Side-chain choices for a minibinder against an isochorismatase-like protein

The starting design is a 72-residue minibinder that rests its first and third helices, and an adjoining loop, against a strand and several loops of its target, an isochorismatase-like domain-containing protein from Lactobacillaceae. All structures and binding effects here are predicted by computer, not measured in a laboratory.

Target sequence: MLKDVLVVIDVQYGLQKAYHFDQLVGAINQRIAAYHQAHHPVIFVQHNDDTMIYDNHDWQLVANLQRQANDRVILKYHSDPFFQTGLAAVLHDFGANTVEVCGLQTEYCIDSSLRVGHDLGFQMAIIQGLDSTLDAPDLTAQQIIKHHEHIWAGTFAEVLPKTVLEADSQ

Starting binder sequence: GVKPRFLERIIKRLSLSPEQAKELIEAAKGLTMSEVIEAVNQAHDILQKPDMTAEEKQEAFEIILKALRELQ

Here is the predicted structure of the unmutated complex.
């Protein structure tokens, strides 16, 4: 159940302490491979802030992320990947109506991407568990992930079962 | 405002001369971080290459400089 475009958000060294980060990267790589095999676009979003500073180590996409040279990379400075980045224009140039998102962080860049993309008229989707985050002072990462996926489902995005990952990989 | 460390990283990445660095800084003056990021996005396909040639570095510089000036 591939969508028109896959958007991979902020899979960067500065976030590598996120809950099950290595497993997340592995699952994201499976999804990237499915989109590449089907000749659907994959877009990478790369966050900049006071710690993930352009071209420093923490800012770099993790080395084992299966990005191909022709996959577009879009830089951002705010949580919302649509805000003043050109992402919406790139999606429209691809003729995208359905957009799948994965990556980090569940309650920041992922949450804002799904809500804003929905409000901009895209049909947003995410595979359950292909988002992650860090523990907060009062909530575990797992609680944050589960709670946000519950909120998104049927309101802002389609939350696909994780079995879709294997089904689309053949 | 534009963060000096961000521009320093771009200048280093592109191996800009002092004159080119001055042009870049002046073109970015008064723009927000989001506006500068938008300009840099015009050249990101070149910038992300692990080993840019001198020609590619020059091309990226020209793309970014043009985009910054158009935002002024």
């Amino acid at each position: 159940m591939l969508k028109d475009v896959l958007v991979v958000i902020d899979v960067q060294y500065g976030l590598q302490k996120a809950y099950h980060f290595d497993q997340l990267v592995g699952a994201i790589n499976q999804r990237i491979a499915a989109y590449h095999q089907a000749h659907h676009p994959v877009i990478f979003v790369q966050h900049n802030d006071d710690t993930m500073i352009y071209d420093n180590h923490d800012w770099q996409l993790v080395a084992n992320l299966q990005r191909q040279a022709n996959d577009r990379v879009i830089l951002k400075y705010h949580s919302d990947p649509f805000f003043q980045t050109g992402l919406a224009a790139v999606l429209h140039d691809f003729g995208a109506n359905t957009v799948e998102v994965c990556g980090l962080q569940t309650e920041y860049c992922i949450d804002s991407s799904l809500r804003v993309g929905h409000d901009l008229g895209f049909q947003m989707a995410i595979i359950q568990g292909l988002d992650s985050t860090l523990d907060a002072p009062d909530l575990t990462a797992q609680q944050i992930i589960k709670h946000h996926e519950h909120i998104w489902a049927g309101t802002f995005a389609e939350v696909l079962p994780k079995t879709v990952l294997e089904a689309d990989s053949q | 405002g534009v963060k000096p460390r961000f521009l320093e990283r771009i200048i280093k990445r592109l191996s800009l001369s002092p004159e080119q660095a001055k042009e870049l800084i002046e073109a970015a003056k008064g723009l927000t971080m989001s506006e500068v990021i938008e300009a840099v996005n015009q050249a990101h396909d070149i910038l992300q290459k692990p080993d840019m040639t001198a020609e590619e570095k020059q091309e990226a510089f020209e793309i970014i400089l043009k985009a910054l000036r158009e935002l002024q």

The binder's helix 1 gathers around target Tyr54, while helix 3 lies across target Leu75 and Tyr77 and reaches target Gln84. Each mutant is made from the best design so far, the incumbent, and compared with it.

What happens when the binder's Arg13 goes to Tyr and Met33 to Val? Arg13, in helix 1, leans on target Tyr54, and Met33, in helix 3, on target Tyr77. The mutant ranks far worse, with no reliable placement on the target. Both substitutions replace flexible side chains with stiffer ones that may fit poorly, but their effects cannot be separated.

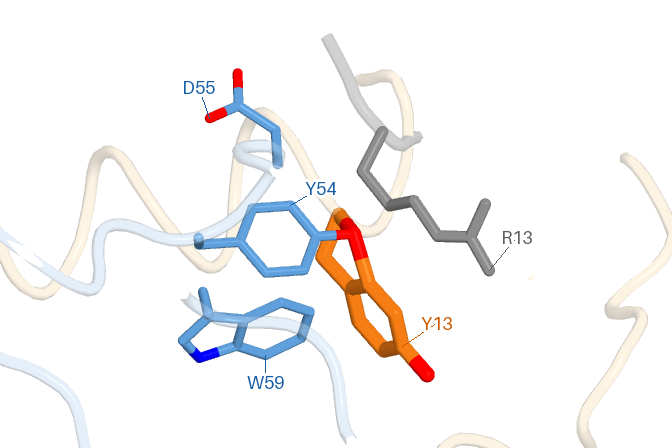
Arg13 to Tyr near target Tyr54, Asp55 and Trp59, with the old side chain gray, the new one orange and target residues blue. Each close-up shows one of several predicted models, with close polar atoms joined by dashes; the text goes by what most predictions agree on, which may be fewer bonds.

How does Glu38 to Ile fare? This helix 3 glutamate only grazes target Gln84. The mutant ranks about level with the incumbent and is not kept. Isoleucine settles against Gln84 while binder Arg9 loses its hydrogen bond to the backbone of target Asp55, so gain and loss may cancel.

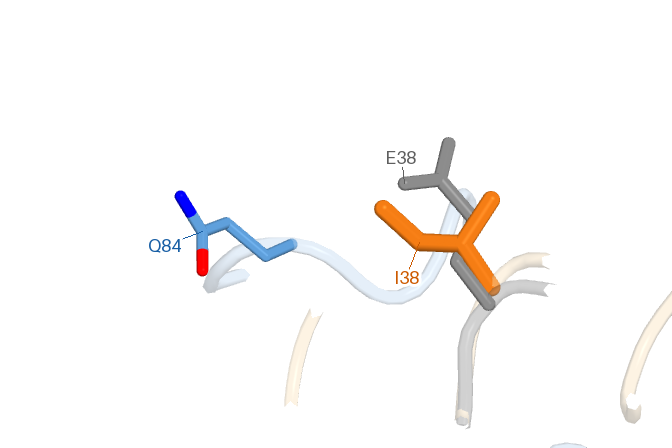
Glu38 to Ile beside target Gln84.

What about Arg9 to Met together with Glu38 to Arg? In helix 1, Arg9 hydrogen-bonds to the target backbone at Tyr54 and Asp55 and touches target Tyr54 and Asn56; Glu38 skims target Gln84. The ranking hardly moves, and the incumbent stays. Met9 lies along target Tyr54 and Asp55, and Arg38 meets Gln84. A long, flexible chain may supply much of what position 9 needs, unless Arg38 masks a loss.

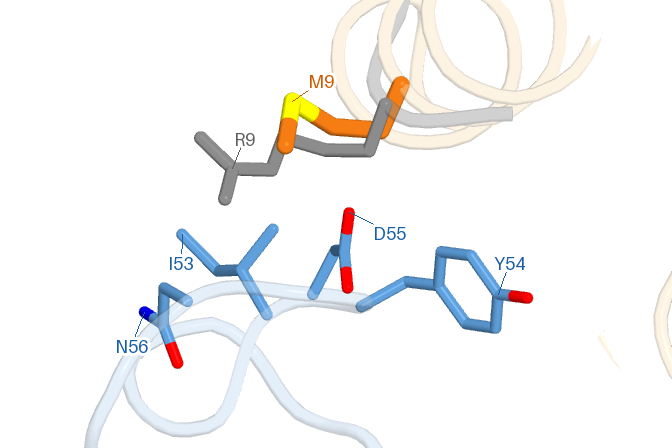
Arg9 to Met beside target Ile53, Tyr54, Asp55 and Asn56.

What follows from Lys3 to Arg with Arg9 to Gln? Lys3, in helix 1, forms a salt bridge with target Asp50, while Arg9 holds the target's Tyr54 loop. The pair underperforms in silico and yields no dependable complex. Glutamine may cover that loop less well than arginine or methionine, though Arg3 could also be responsible.

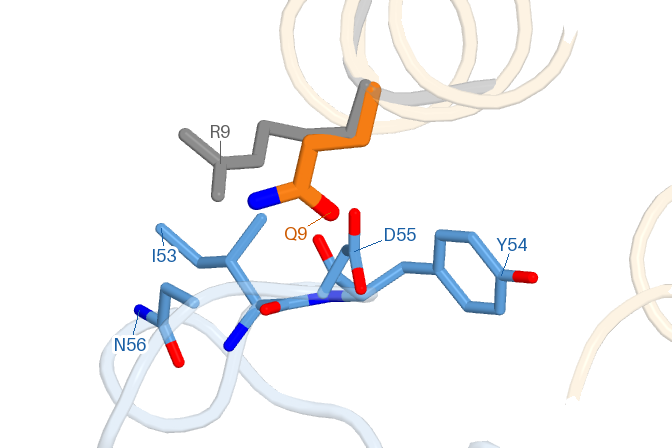
Arg9 to Gln, overlaid on the incumbent's pose, with target Ile53 through Asn56.

What does Ile37 to Glu do? From helix 3, Ile37 nestles against target Asn48, Leu75 and Lys76. The substitution is expected to hurt badly, and the binder's position becomes uncertain. The likely cost is pushing a charged carboxylate against the hydrophobic leucine, away from water.

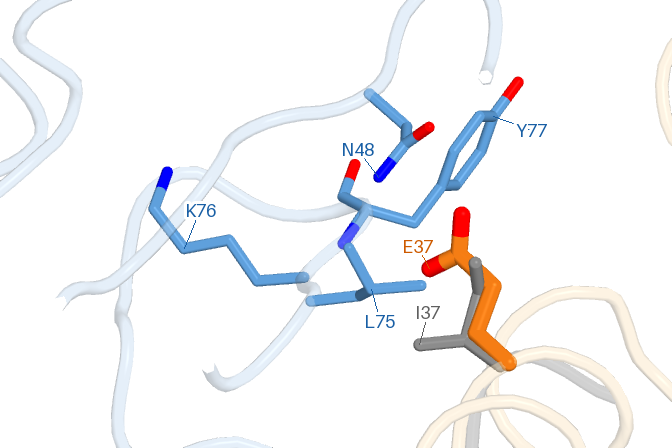
Ile37 to Glu, overlaid on the incumbent's pose, with target Asn48, Leu75, Lys76 and Tyr77.

How does Arg9 to His compare? The arginine runs along the target's Tyr54 loop and bonds to its backbone. This mutant scores below the incumbent and has no trustworthy docking arrangement. A short, rigid ring probably lacks the pliable reach that arginine and methionine share.

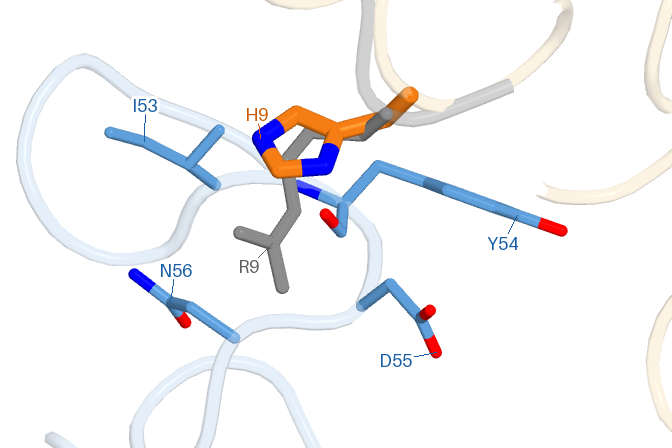
Arg9 to His beside target Ile53 through Asn56.

And Phe6 to His? The phenyl ring, in helix 1, sits against target Tyr54. The mutant ranks far worse, without a well-defined complex. Histidine is also aromatic but smaller and more polar, which suggests that this spot depends on hydrophobic surface.

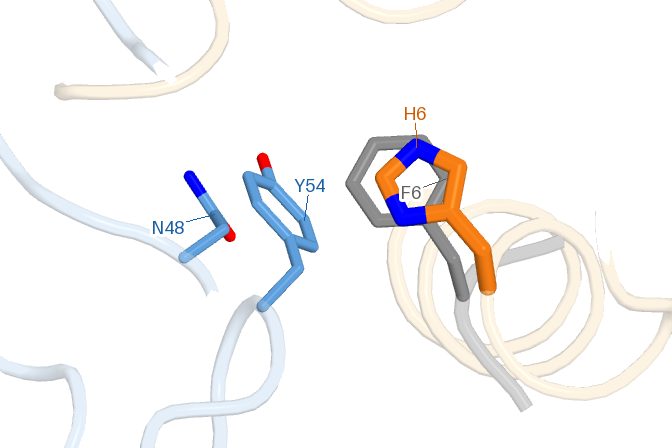
Phe6 to His, overlaid on the incumbent's pose, with target Asn48 and Tyr54.

What if Phe6 goes to Trp and Arg13 to Ala? Both original side chains touch target Tyr54. The combination is expected to hurt, and its placement is unresolved. Tryptophan may be too bulky, alanine may leave the tyrosine partly uncovered, or both.

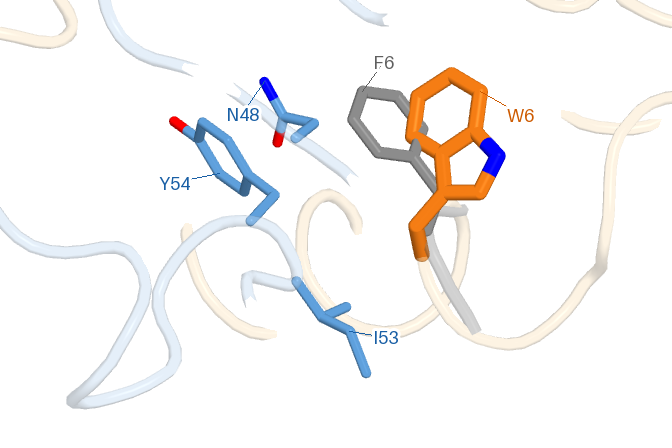
Phe6 to Trp, overlaid on the incumbent's pose, with target Asn48, Ile53 and Tyr54.

Where do Arg13 to Lys and Gln48 to Pro lead? Arg13 rests on target Tyr54, while Gln48, in the binder's loop, just brushes target Arg67, Ala69, Asp71 and Val73. The mutant ranks better and becomes the incumbent. Lys13 keeps the tyrosine contact and adds a salt bridge to target Asp55, and Pro48 sits on Val73. Either could explain the gain.

Elsewhere, binder Val2 now touches target Asp50 and Tyr77, and binder His44 hydrogen-bonds to target Arg72. The binder's Lys3 salt bridge and Arg9 hydrogen bonds drop out of this model.

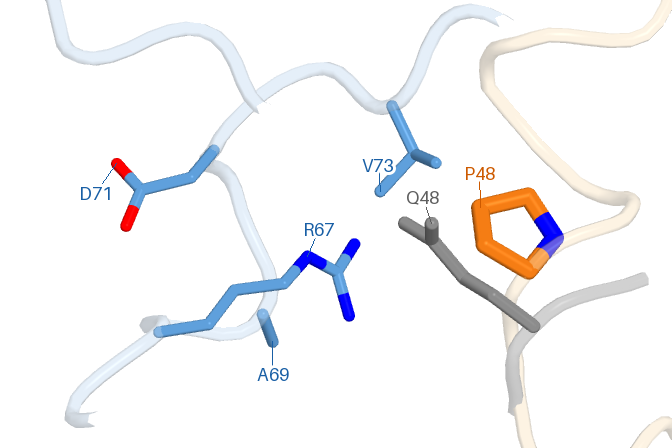
Gln48 to Pro near target Arg67, Ala69, Asp71 and Val73.

What comes of Val2 to Tyr? At the start of helix 1, the valine contacts target Asp50 and Tyr77. The mutant outperforms the incumbent in silico and replaces it. Tyr2 fits against target Asn48, Asp49, Ile53 and Tyr77, with hydrogen bonds to target Asn48 and the backbone of target Tyr54. Its ring seems to fill space that valine cannot, while its hydroxyl suits the polar surroundings.

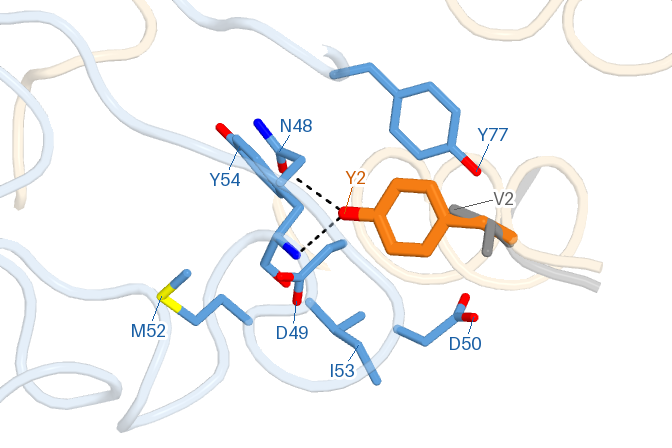
Val2 to Tyr among target Asn48, Asp49, Ile53, Tyr54 and Tyr77.

What is the effect of Glu38 to Phe? The glutamate still makes only glancing contact with target Gln84. This substitution is expected to help and is carried forward. Phe38 lies on target Thr85 and Gly86. A broad, flat ring plausibly covers this part of the loop, whereas isoleucine and arginine engage only Gln84.

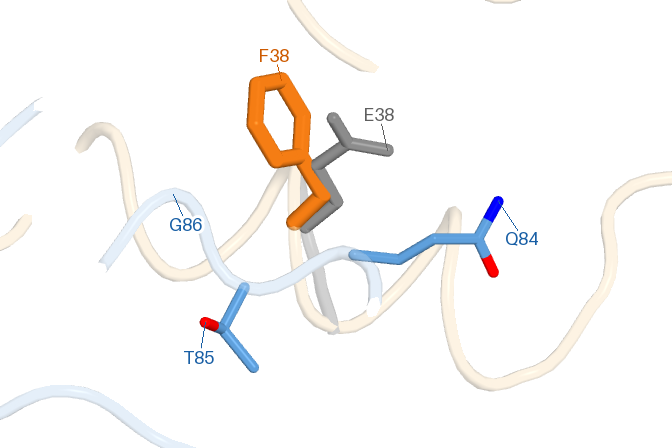
Glu38 to Phe beside target Gln84, Thr85 and Gly86.

How does the design respond to Met33 to Arg? Methionine lies against target Tyr77. The mutant scores far below the incumbent, and no credible binding mode emerges. Together with the earlier mutant carrying Val33, this suggests a need for a side chain that is both long and nonpolar, though only arginine is tested alone.

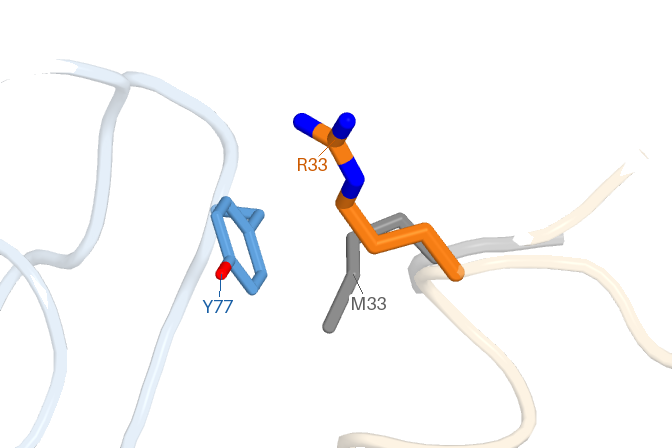
Met33 to Arg beside target Tyr77.

Does His44 to Phe make a difference? In the binder's loop, histidine both touches target Arg72 and hydrogen-bonds to it. The mutant ranks worse. Phenylalanine keeps the contact but cannot form the bond, a loss that probably outweighs the new contact between binder Arg5 and target Ile53.

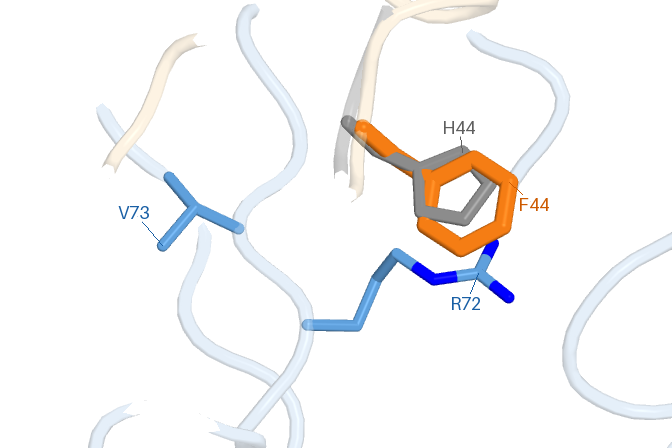
His44 to Phe beside target Arg72 and Val73.

What about Arg5 to Ala with Pro48 to Gln? In the incumbent, Arg5 of helix 1 forms a salt bridge with target Asp50, and Pro48 rests on target Val73. The pair underperforms in silico by a wide margin. Ala5 has no lasting target contact, while Gln48 keeps Val73 and hydrogen-bonds to target Arg67.

Binder Lys3 regains target Asp50 and binder Ile37 regains target Asn48 and Lys76, but binder Tyr2 loses its hold on target Asn48 and Asp49. That loosening may be the main cost, though it cannot be assigned to either substitution.

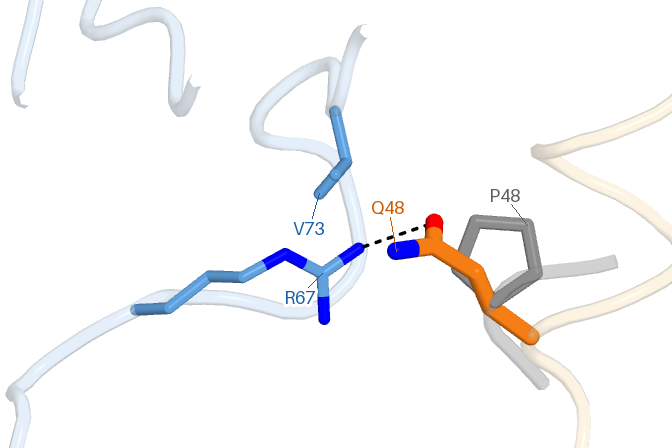
Pro48 to Gln beside target Arg67 and Val73.

How do Ile37 to Leu and Asn41 to Tyr fare together? Both helix 3 residues touch target Leu75; Asn41 also meets target Ile74 and hydrogen-bonds to the target backbone at Leu75 and Thr85. The mutant ranks far worse and cannot be placed with confidence. A bulky tyrosine probably cannot reproduce the small amide's bonds, and leucine's different branching may contribute.

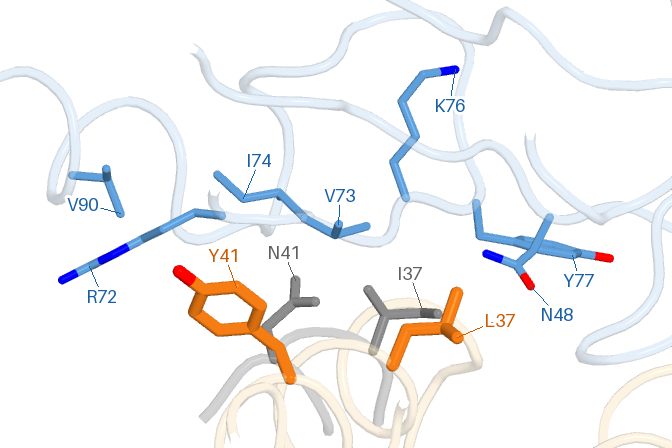
Asn41 to Tyr and Ile37 to Leu near target Asn48, Val73, Ile74, Lys76 and Tyr77.

What does Pro48 to Val change? The proline sits against target Val73. The mutant scores below the incumbent. Valine keeps that contact and binder His44 joins it, but binder Phe38 loses target Gly86 and binder Asn41 loses target Ile74. Proline's rigidity may help seat the neighboring helix in a way that valine and glutamine do not.

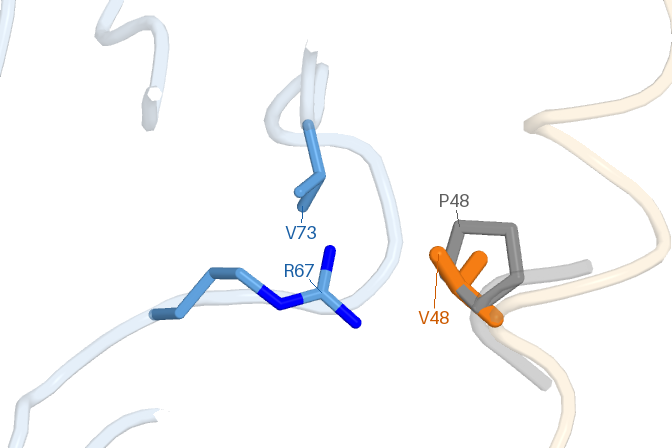
Pro48 to Val beside target Arg67 and Val73.

The best design overall carries Val2 to Tyr, Arg13 to Lys, Glu38 to Phe and Gln48 to Pro. It ranks far better than the start, with a confidently predicted interface in which Arg9 again bonds to the target backbone.

Final binder sequence: GYKPRFLERIIKKLSLSPEQAKELIEAAKGLTMSEVIFAVNQAHDILPKPDMTAEEKQEAFEIILKALRELQ

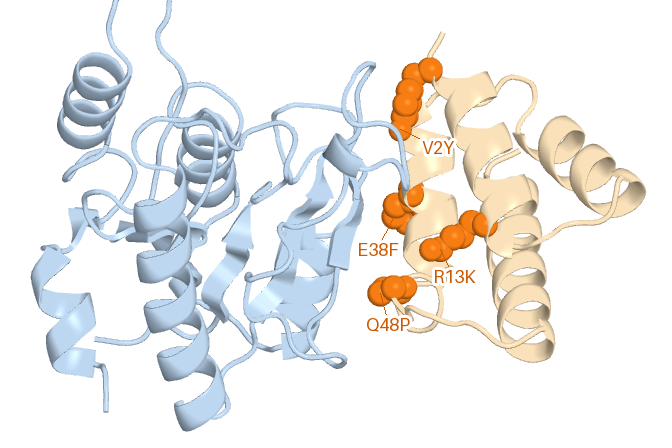
The final complex, with the target pale blue, the binder pale orange and side chains that differ from the start as orange spheres.

What does this target want from a binder? On helix 1, the predictions favor a hydrogen-bonding aromatic, tyrosine, at position 2, with phenylalanine at 6 and a long, flexible side chain at 9 against target Tyr54. Lysine at 13 complements target Asp55, although its benefit is not isolated. On helix 3, they favor nonpolar Met33 and Ile37 against target Tyr77 and Leu75, a flat ring at 38, and probably the backbone-bonding amide of Asn41. In the binder's loop, they favor a hydrogen-bonding histidine at 44 and proline at 48.

They weigh against charge at 33 or 37, histidine at 6 or 9, phenylalanine at 44 and valine at 48. Enlarging positions 6 or 41, or trimming 5 or 13 to alanine, also looks unfavorable, though that evidence comes only from paired substitutions.